The target is a SiaC family regulatory phosphoprotein domain-containing protein from Cytophagales, possibly just one domain of it: MISAINYSINPAIVSLLADQFIEPTLNTPYVKYEKRSNYLVIKGTSTRDNMDHFYDRVMGEFKRNIKSKNTGVLHLNFKTFNTSTAKVLFDLFRYLRDAQYAGQRVAIQWDVYDSEPEMVDTARDFAELFDLKIKIK

The starting binder is a nanobody: EVQLVESGGGLVQPGGSLRLSCAASGYTELIAIMGWYRQAPGKGREFVAAITYRGRTEYADSVKGRFTISRDNSKNTVYLQMNSLRAEDTAVYYCAARTLASSTLPYWGQGTQVTVSS

Predicted structure:
Amino acid sequence: MISAINYSINPAIVSLLADQFIEPTLNTPYVKYEKRSNYLVIKGTSTRDNMDHFYDRVMGEFKRNIKSKNTGVLHLNFKTFNTSTAKVLFDLFRYLRDAQYAGQRVAIQWDVYDSEPEMVDTARDFAELFDLKIKIK
Amino acid sequence: EVQLVESGGGLVQPGGSLRLSCAASGYTELIAIMGWYRQAPGKGREFVAAITYRGRTEYADSVKGRFTISRDNSKNTVYLQMNSLRAEDTAVYYCAARTLASSTLPYWGQGTQVTVSS
């Protein structure tokens, strides 16, 4: 397959930096991961099929560094996301709950687009389900 | 996807009781809230009761003290115990669920008829 030879097509590959950085597309978000501070930013639209593959590397590193650095900061600003992303977030928030119960510092901010006010309910649902404090702006 | 199937509707005399059930299937681990709405002929669909995964409940004022919502997470089933039924409770009762996915309109069941008549 000719597209398999074209290394530059995969957005996740294009954005590899000393920190992790992924450019957004129509159906995948901007991702910035600052390794030193263990600070993860996800912004935009997250609606591609199999989003677990998209997030696998950055989520694994974020989780491992919560354990090793005893802290993690998550900043979410979704325009919209699908069921595939919801499953990734479910796993992530379960991990964050367990980390907080183990005494690790977890800070979560969920910014909401003015055009998507119903995202407030979604953020509240996650906070309720996992007994986590989420700063919703 | 999530599928919702209601049961337990029927005809009951004023002052009587019914228990509605709603079984969820599919991606049920993503369900954050389940609840009940009702629609009487010629009226809009109105909220009745809701329960979160962790068991927090909310009721419409018109049913407080008479209706109790409960949830069995192991069976992915929500129940509505309706006591002291009145003629004004006559409606089609719809189960609803909201998931964690942000593109969520609620999922709806097909409805079950409750008729309160002497």

The site spans the target's helical residues Thr83, Ala86, Lys87, Phe90, Met119, Asp121, Thr122, Asp125, Phe126, Glu128 and Leu129, with loop residues Thr47, Thr80, Phe81, Asn82 and Asp131. All three nanobody CDR loops reach it, and numbering is sequential along each chain. Every structure and every change in binding here is computed, not measured.

Round 1 pairs R56L in CDR2 with L100I in CDR3 and comes out far behind the start in the prediction. Arg56 had grazed the target's Glu128, while Leu100 lay against Asp125 and Phe126. No reliable pose emerges, so the lost charge and the altered branching cannot be judged separately.

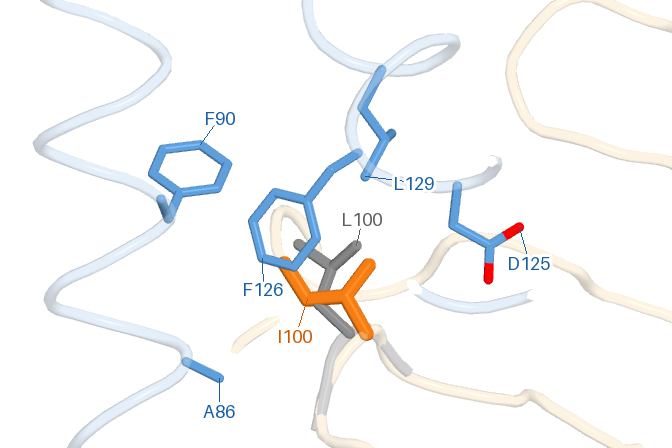
L100I near target Phe90, Asp125 and Phe126, with the old side chain gray, the new orange and the target blue. These views use one predicted model apiece and draw its polar contacts as dashes; only those that persist from model to model count as bonds in the text.

Round 2, S102D in CDR3, leaves the prediction about level, and the start remains the running best. Ser102 had hydrogen-bonded to the target's Thr80 and Phe81 backbone and touched Met119. Aspartate keeps no stable contact, but the binder's Ser103 finds hydrogen bonds to Thr122 and the Glu118 backbone, perhaps compensating.

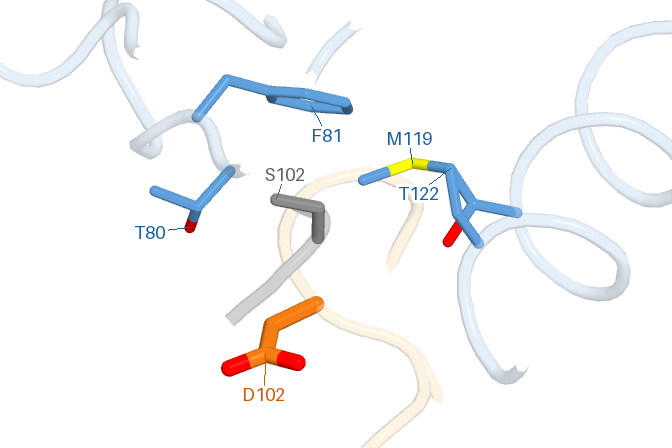
S102D with target Thr80, Phe81, Met119 and Thr122.

In round 3, E29W in CDR1 is strongly favored by the calculation and becomes the running best. Glutamate hardly reached the target's Phe90; tryptophan covers Ala86, Lys87 and Phe90. A broad ring plausibly suits this patch of methyl, aromatic and lysine-chain carbons, outweighing a few contacts lost by other binder residues.

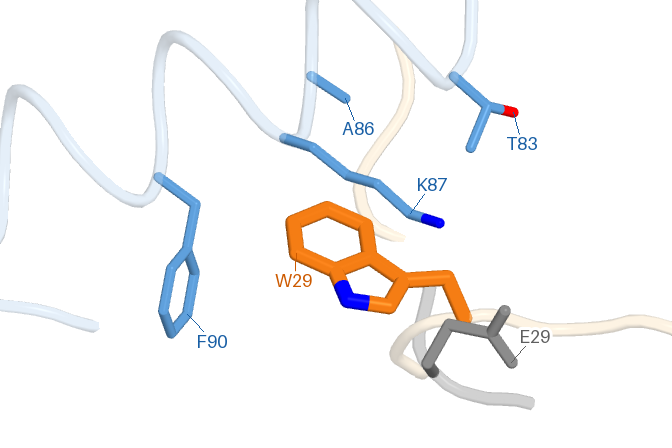
E29W with target Ala86, Lys87 and Phe90, the old binder overlaid on the new pose.

Round 4 combines A32P in CDR1 with R56K and falls far behind in the prediction. Proline rests on the target's Asp125 as alanine did, but lysine gives up the salt bridge Arg56 now makes with Glu128. That may hurt, although the binder's Arg54 gains one with Asp131.

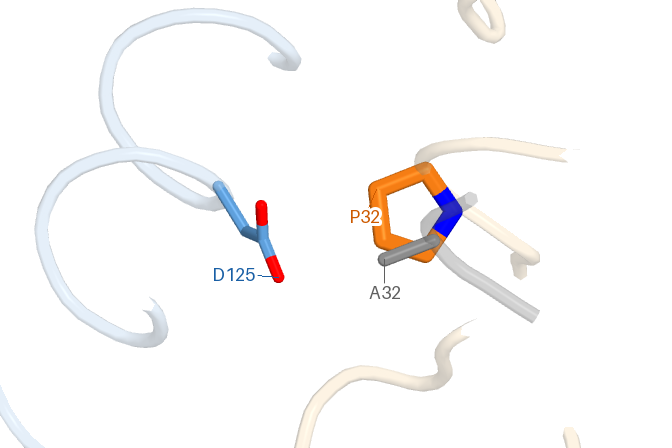
A32P beside target Asp125.

The calculation heavily disfavors round 5, which brings Y27G, T52E, R98H and T99D, one mutation each in CDR1 and CDR2 and two in CDR3. No dependable pose remains. Thr52 had hydrogen-bonded to the target's Glu128 and Arg98 had paired with Asp125, so removing a positive charge and adding two acids may invite repulsion.

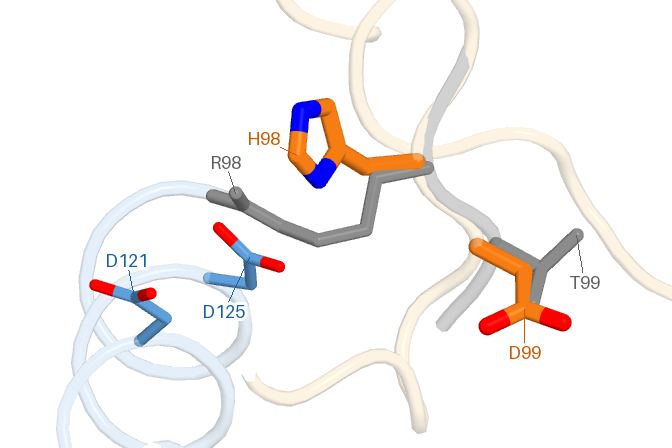
R98H and T99D near target Asp121 and Asp125, overlaid on the earlier pose.

Round 6 retries A32P and R56K alongside I33A and S103D, and comes out ahead in the prediction, becoming the running best. In CDR3, Ser103 had no lasting contact, whereas Asp103 forms a backbone-to-backbone hydrogen bond with the target's Phe81 and sits against Asn82. Position 33 still just brushes Asp125. Set against round 4, the rescue comes from I33A, S103D or both.

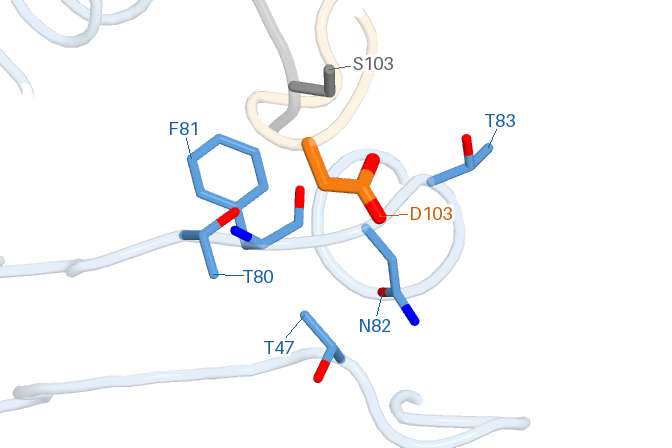
S103D with target Phe81 and Asn82, the old binder overlaid on the new pose.

Round 7 applies A33I, K56R, D103S and P106G, and the prediction puts it far behind. The complex has no trustworthy pose. Asp103's hold on the target's Phe81 and Asn82 may be missed, or glycine may loosen CDR3, although Pro106 had no steady contact.

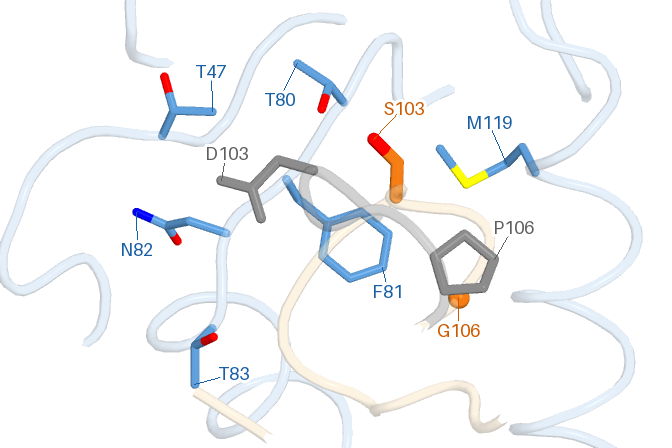
D103S and P106G near target Phe81 and Asn82, overlaid on the earlier pose.

In round 8, L30I in CDR1 and L105P in CDR3 are favored by the calculation, and both join the running best. Leu30 touched only the target's Leu129; isoleucine reaches Phe90 too, linking two hydrophobic side chains. Position 105 has no stable contact either way, though proline might stiffen the loop and share the credit.

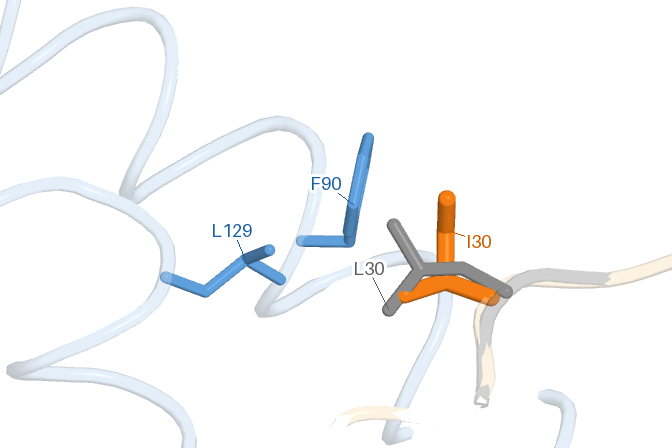
L30I with target Phe90 and Leu129.

Round 9, P32N with K56R, comes out behind in the prediction. Asn32 adds a hydrogen bond to the target's Asp125, and Arg56 restores the Glu128 salt bridge. However, the binder's Ile30 leaves Phe90 and Leu129 for Thr83, suggesting that the polar gains cost more valuable hydrophobic packing.

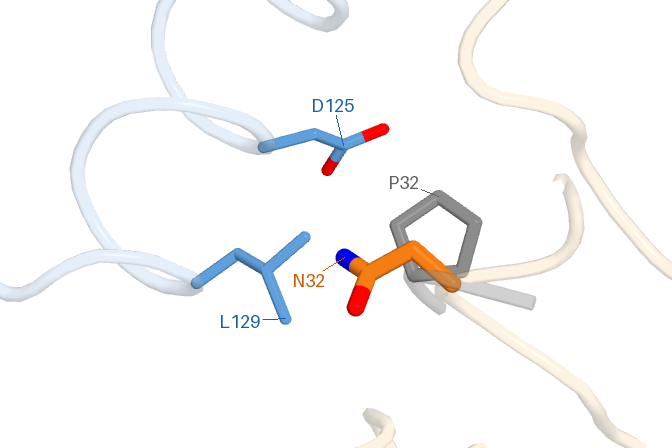
P32N with target Asp125 and Leu129.

I30T alone, in round 10, is sharply disfavored by the calculation. Threonine keeps the target's Leu129 but loses Phe90. It branches like isoleucine but is shorter and carries a hydroxyl, probably a poor match for this nonpolar surface.

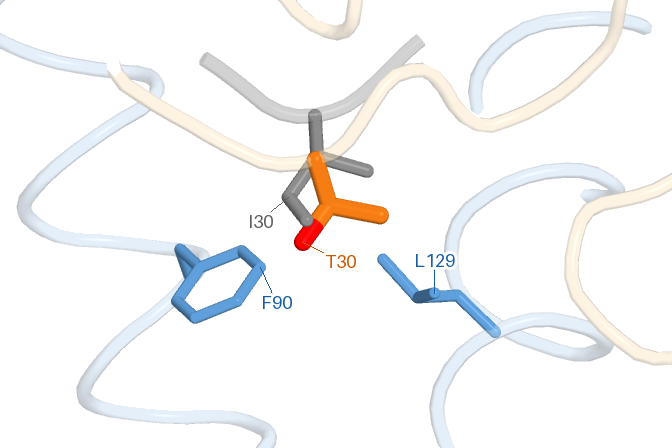
I30T with target Phe90 and Leu129.

Round 11 introduces A33L, R54I, L100M and S102P and lands far behind in the prediction. No convincing pose is found. Arg54 had hydrogen-bonded to the target's Glu128 backbone, and Ser102 was again bonded to Thr80 and Phe81. Isoleucine has no side-chain donor and proline has no donor at all, though any of the four mutations could be responsible.

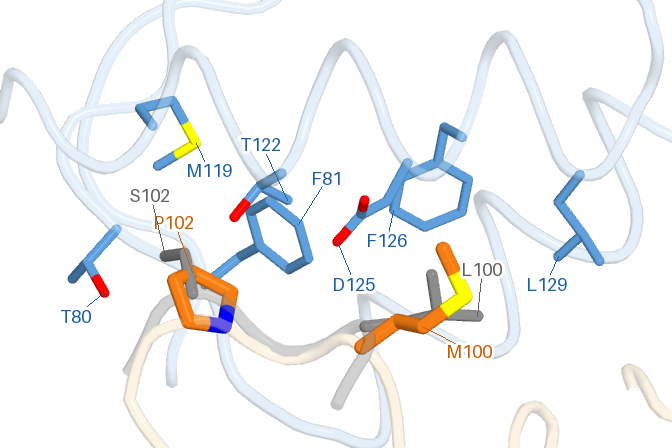
L100M and S102P with target Thr80, Phe81, Met119 and Phe126.

Round 12 tests the reversion W29E, which the calculation strongly disfavors. Glutamate retains only the target's Lys87, abandoning Ala86 and Phe90. Together with round 3, this suggests that covering the patch matters more than offering the lysine an opposite charge.

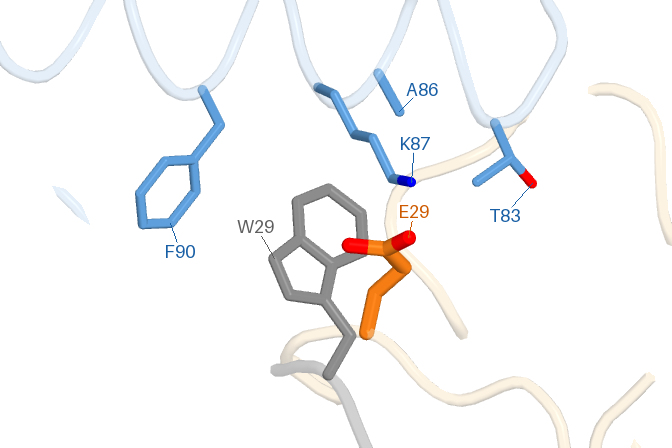
W29E with target Ala86, Lys87 and Phe90.

With Y53I and S102E, round 13 comes out far behind in the prediction. Tyr53 in CDR2 had leaned on the target's Leu129, and Ser102 had bonded to Thr80 and Phe81. Without a credible pose, the missing ring and the longer acidic side chain both remain possible causes.

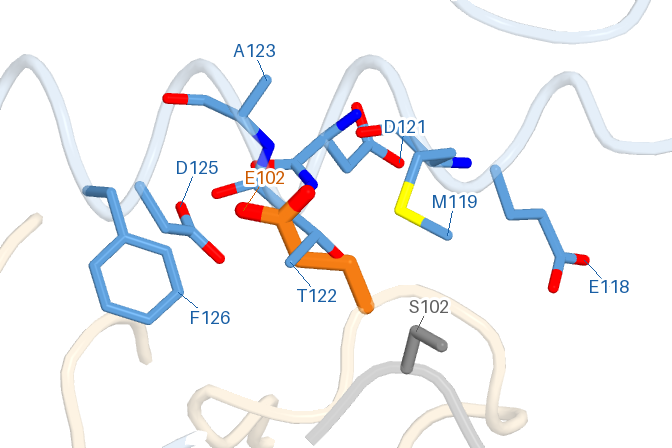
S102E near target Glu118, Met119 and Thr122, overlaid on the earlier pose.

Round 14, R54H plus A101L, is heavily disfavored by the calculation, and its pose is uncertain. Histidine may lack arginine's reach toward the target's Glu128, Leu129 and Asp131, while leucine may crowd Asn82 and Thr83, where Ala101 of CDR3 sat.

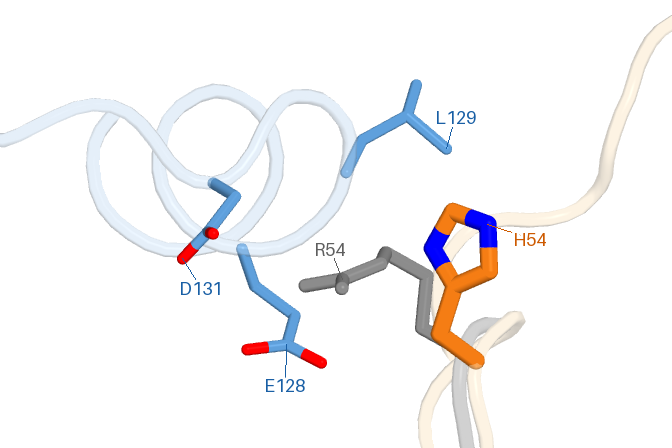
R54H near target Glu128, Leu129 and Asp131, overlaid on the earlier pose.

For round 15, the mutations are W29P, Y53R, T99S and D103S, and the variant trails far behind in the prediction. It finds no reliable pose. Trp29, Tyr53 and Asp103 had touched the target around Phe90, Leu129 and Phe81 respectively, so three footholds change at once and blame cannot be assigned.

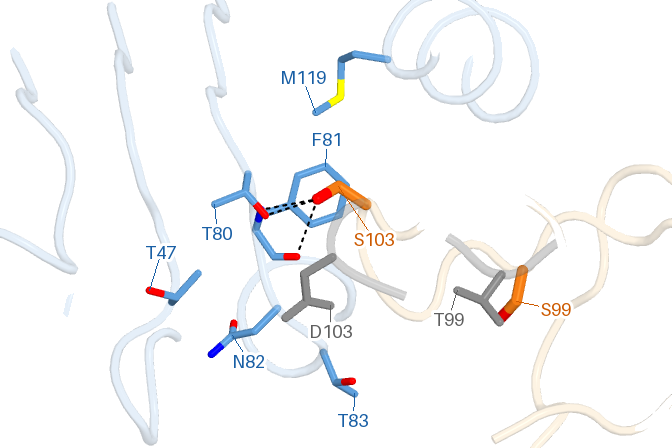
D103S and T99S near target Phe81, Asn82 and Thr83.

The calculation strongly disfavors round 16's single mutation, P32L. Leucine still meets the target's Asp125, but the binder's Ile30 loses Leu129 and Arg98 loses Asp121. As with asparagine in round 9, a larger, more flexible residue here may unsettle the surrounding packing.

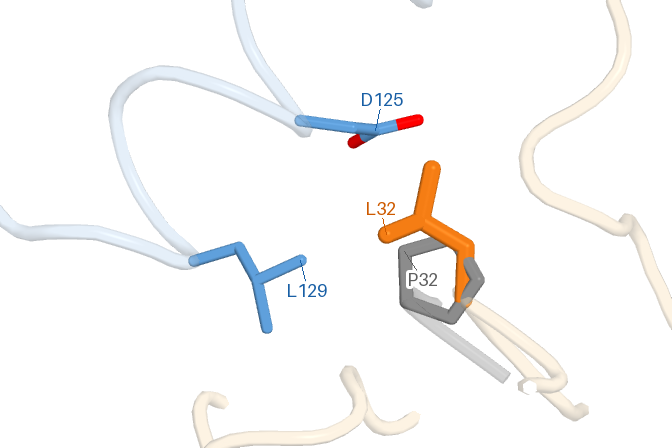
P32L with target Asp125 and Leu129.

Round 17 joins L100I with S102F and comes out far behind in the prediction. Phe102 spreads onto the target's Glu116 and Glu118 and keeps the backbone-to-backbone bond with Phe81, but loses serine's other hydrogen bonds. Ile100 moves from Phe126 to Ala86 and Phe90, while the binder's Trp29 loses Ala86. The broader contact apparently does not repay these losses.

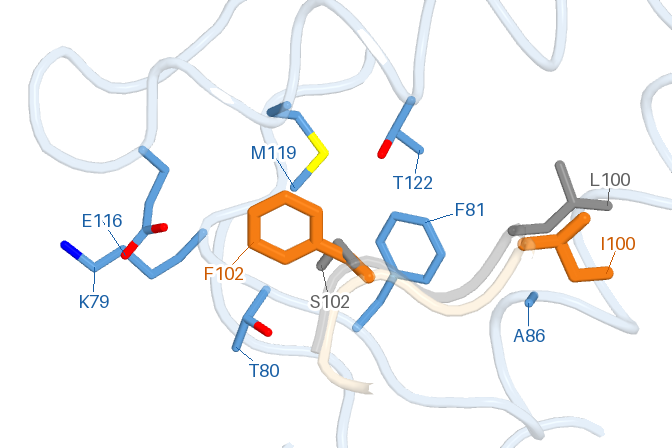
S102F and L100I with target Thr80, Phe81, Ala86 and Met119.

The overall best is the round 8 design, carrying E29W, L30I, A32P, I33A, R56K, S103D and L105P. It comes out far ahead of the start in the prediction, with a confidently modelled interface: EVQLVESGGGLVQPGGSLRLSCAASGYTWIIPAMGWYRQAPGKGREFVAAITYRGKTEYADSVKGRFTISRDNSKNTVYLQMNSLRAEDTAVYYCAARTLASDTPPYWGQGTQVTVSS

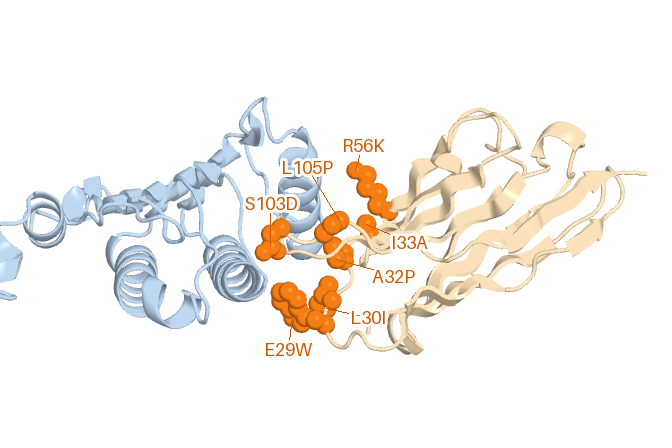
The final complex, target pale blue and binder pale orange, with side chains changed from the start as orange spheres.

The predictions favor hydrophobic cover for the target's Ala86, Lys87, Phe90 and Leu129. The clearest evidence supports a large aromatic at binder position 29 and a nonpolar residue at 30, where isoleucine spans Phe90 and Leu129. A compact residue such as proline appears to suit position 32, against Asp125.

Along the target's acidic stretch, the favored design pairs Arg98 with Asp125 and sets Thr52, Arg54 and Lys56 against Glu128, with Tyr53 on Leu129 and Leu100 on Phe126. At the target's Thr80 to Thr83, it uses small Ala101 and hydrogen bonds from Ser102 and the Asp103 backbone. Support for these choices is weaker, since most were changed only in combination and Asp102 scarcely altered the early prediction.

The calculations argue against glutamate at 29, threonine at 30 and leucine at 32, and more tentatively against acids facing Asp125 and Glu128 or bulk at 101 and 102. Added hydrogen bonds or salt bridges are not favored when the hydrophobic packing slips to make room for them.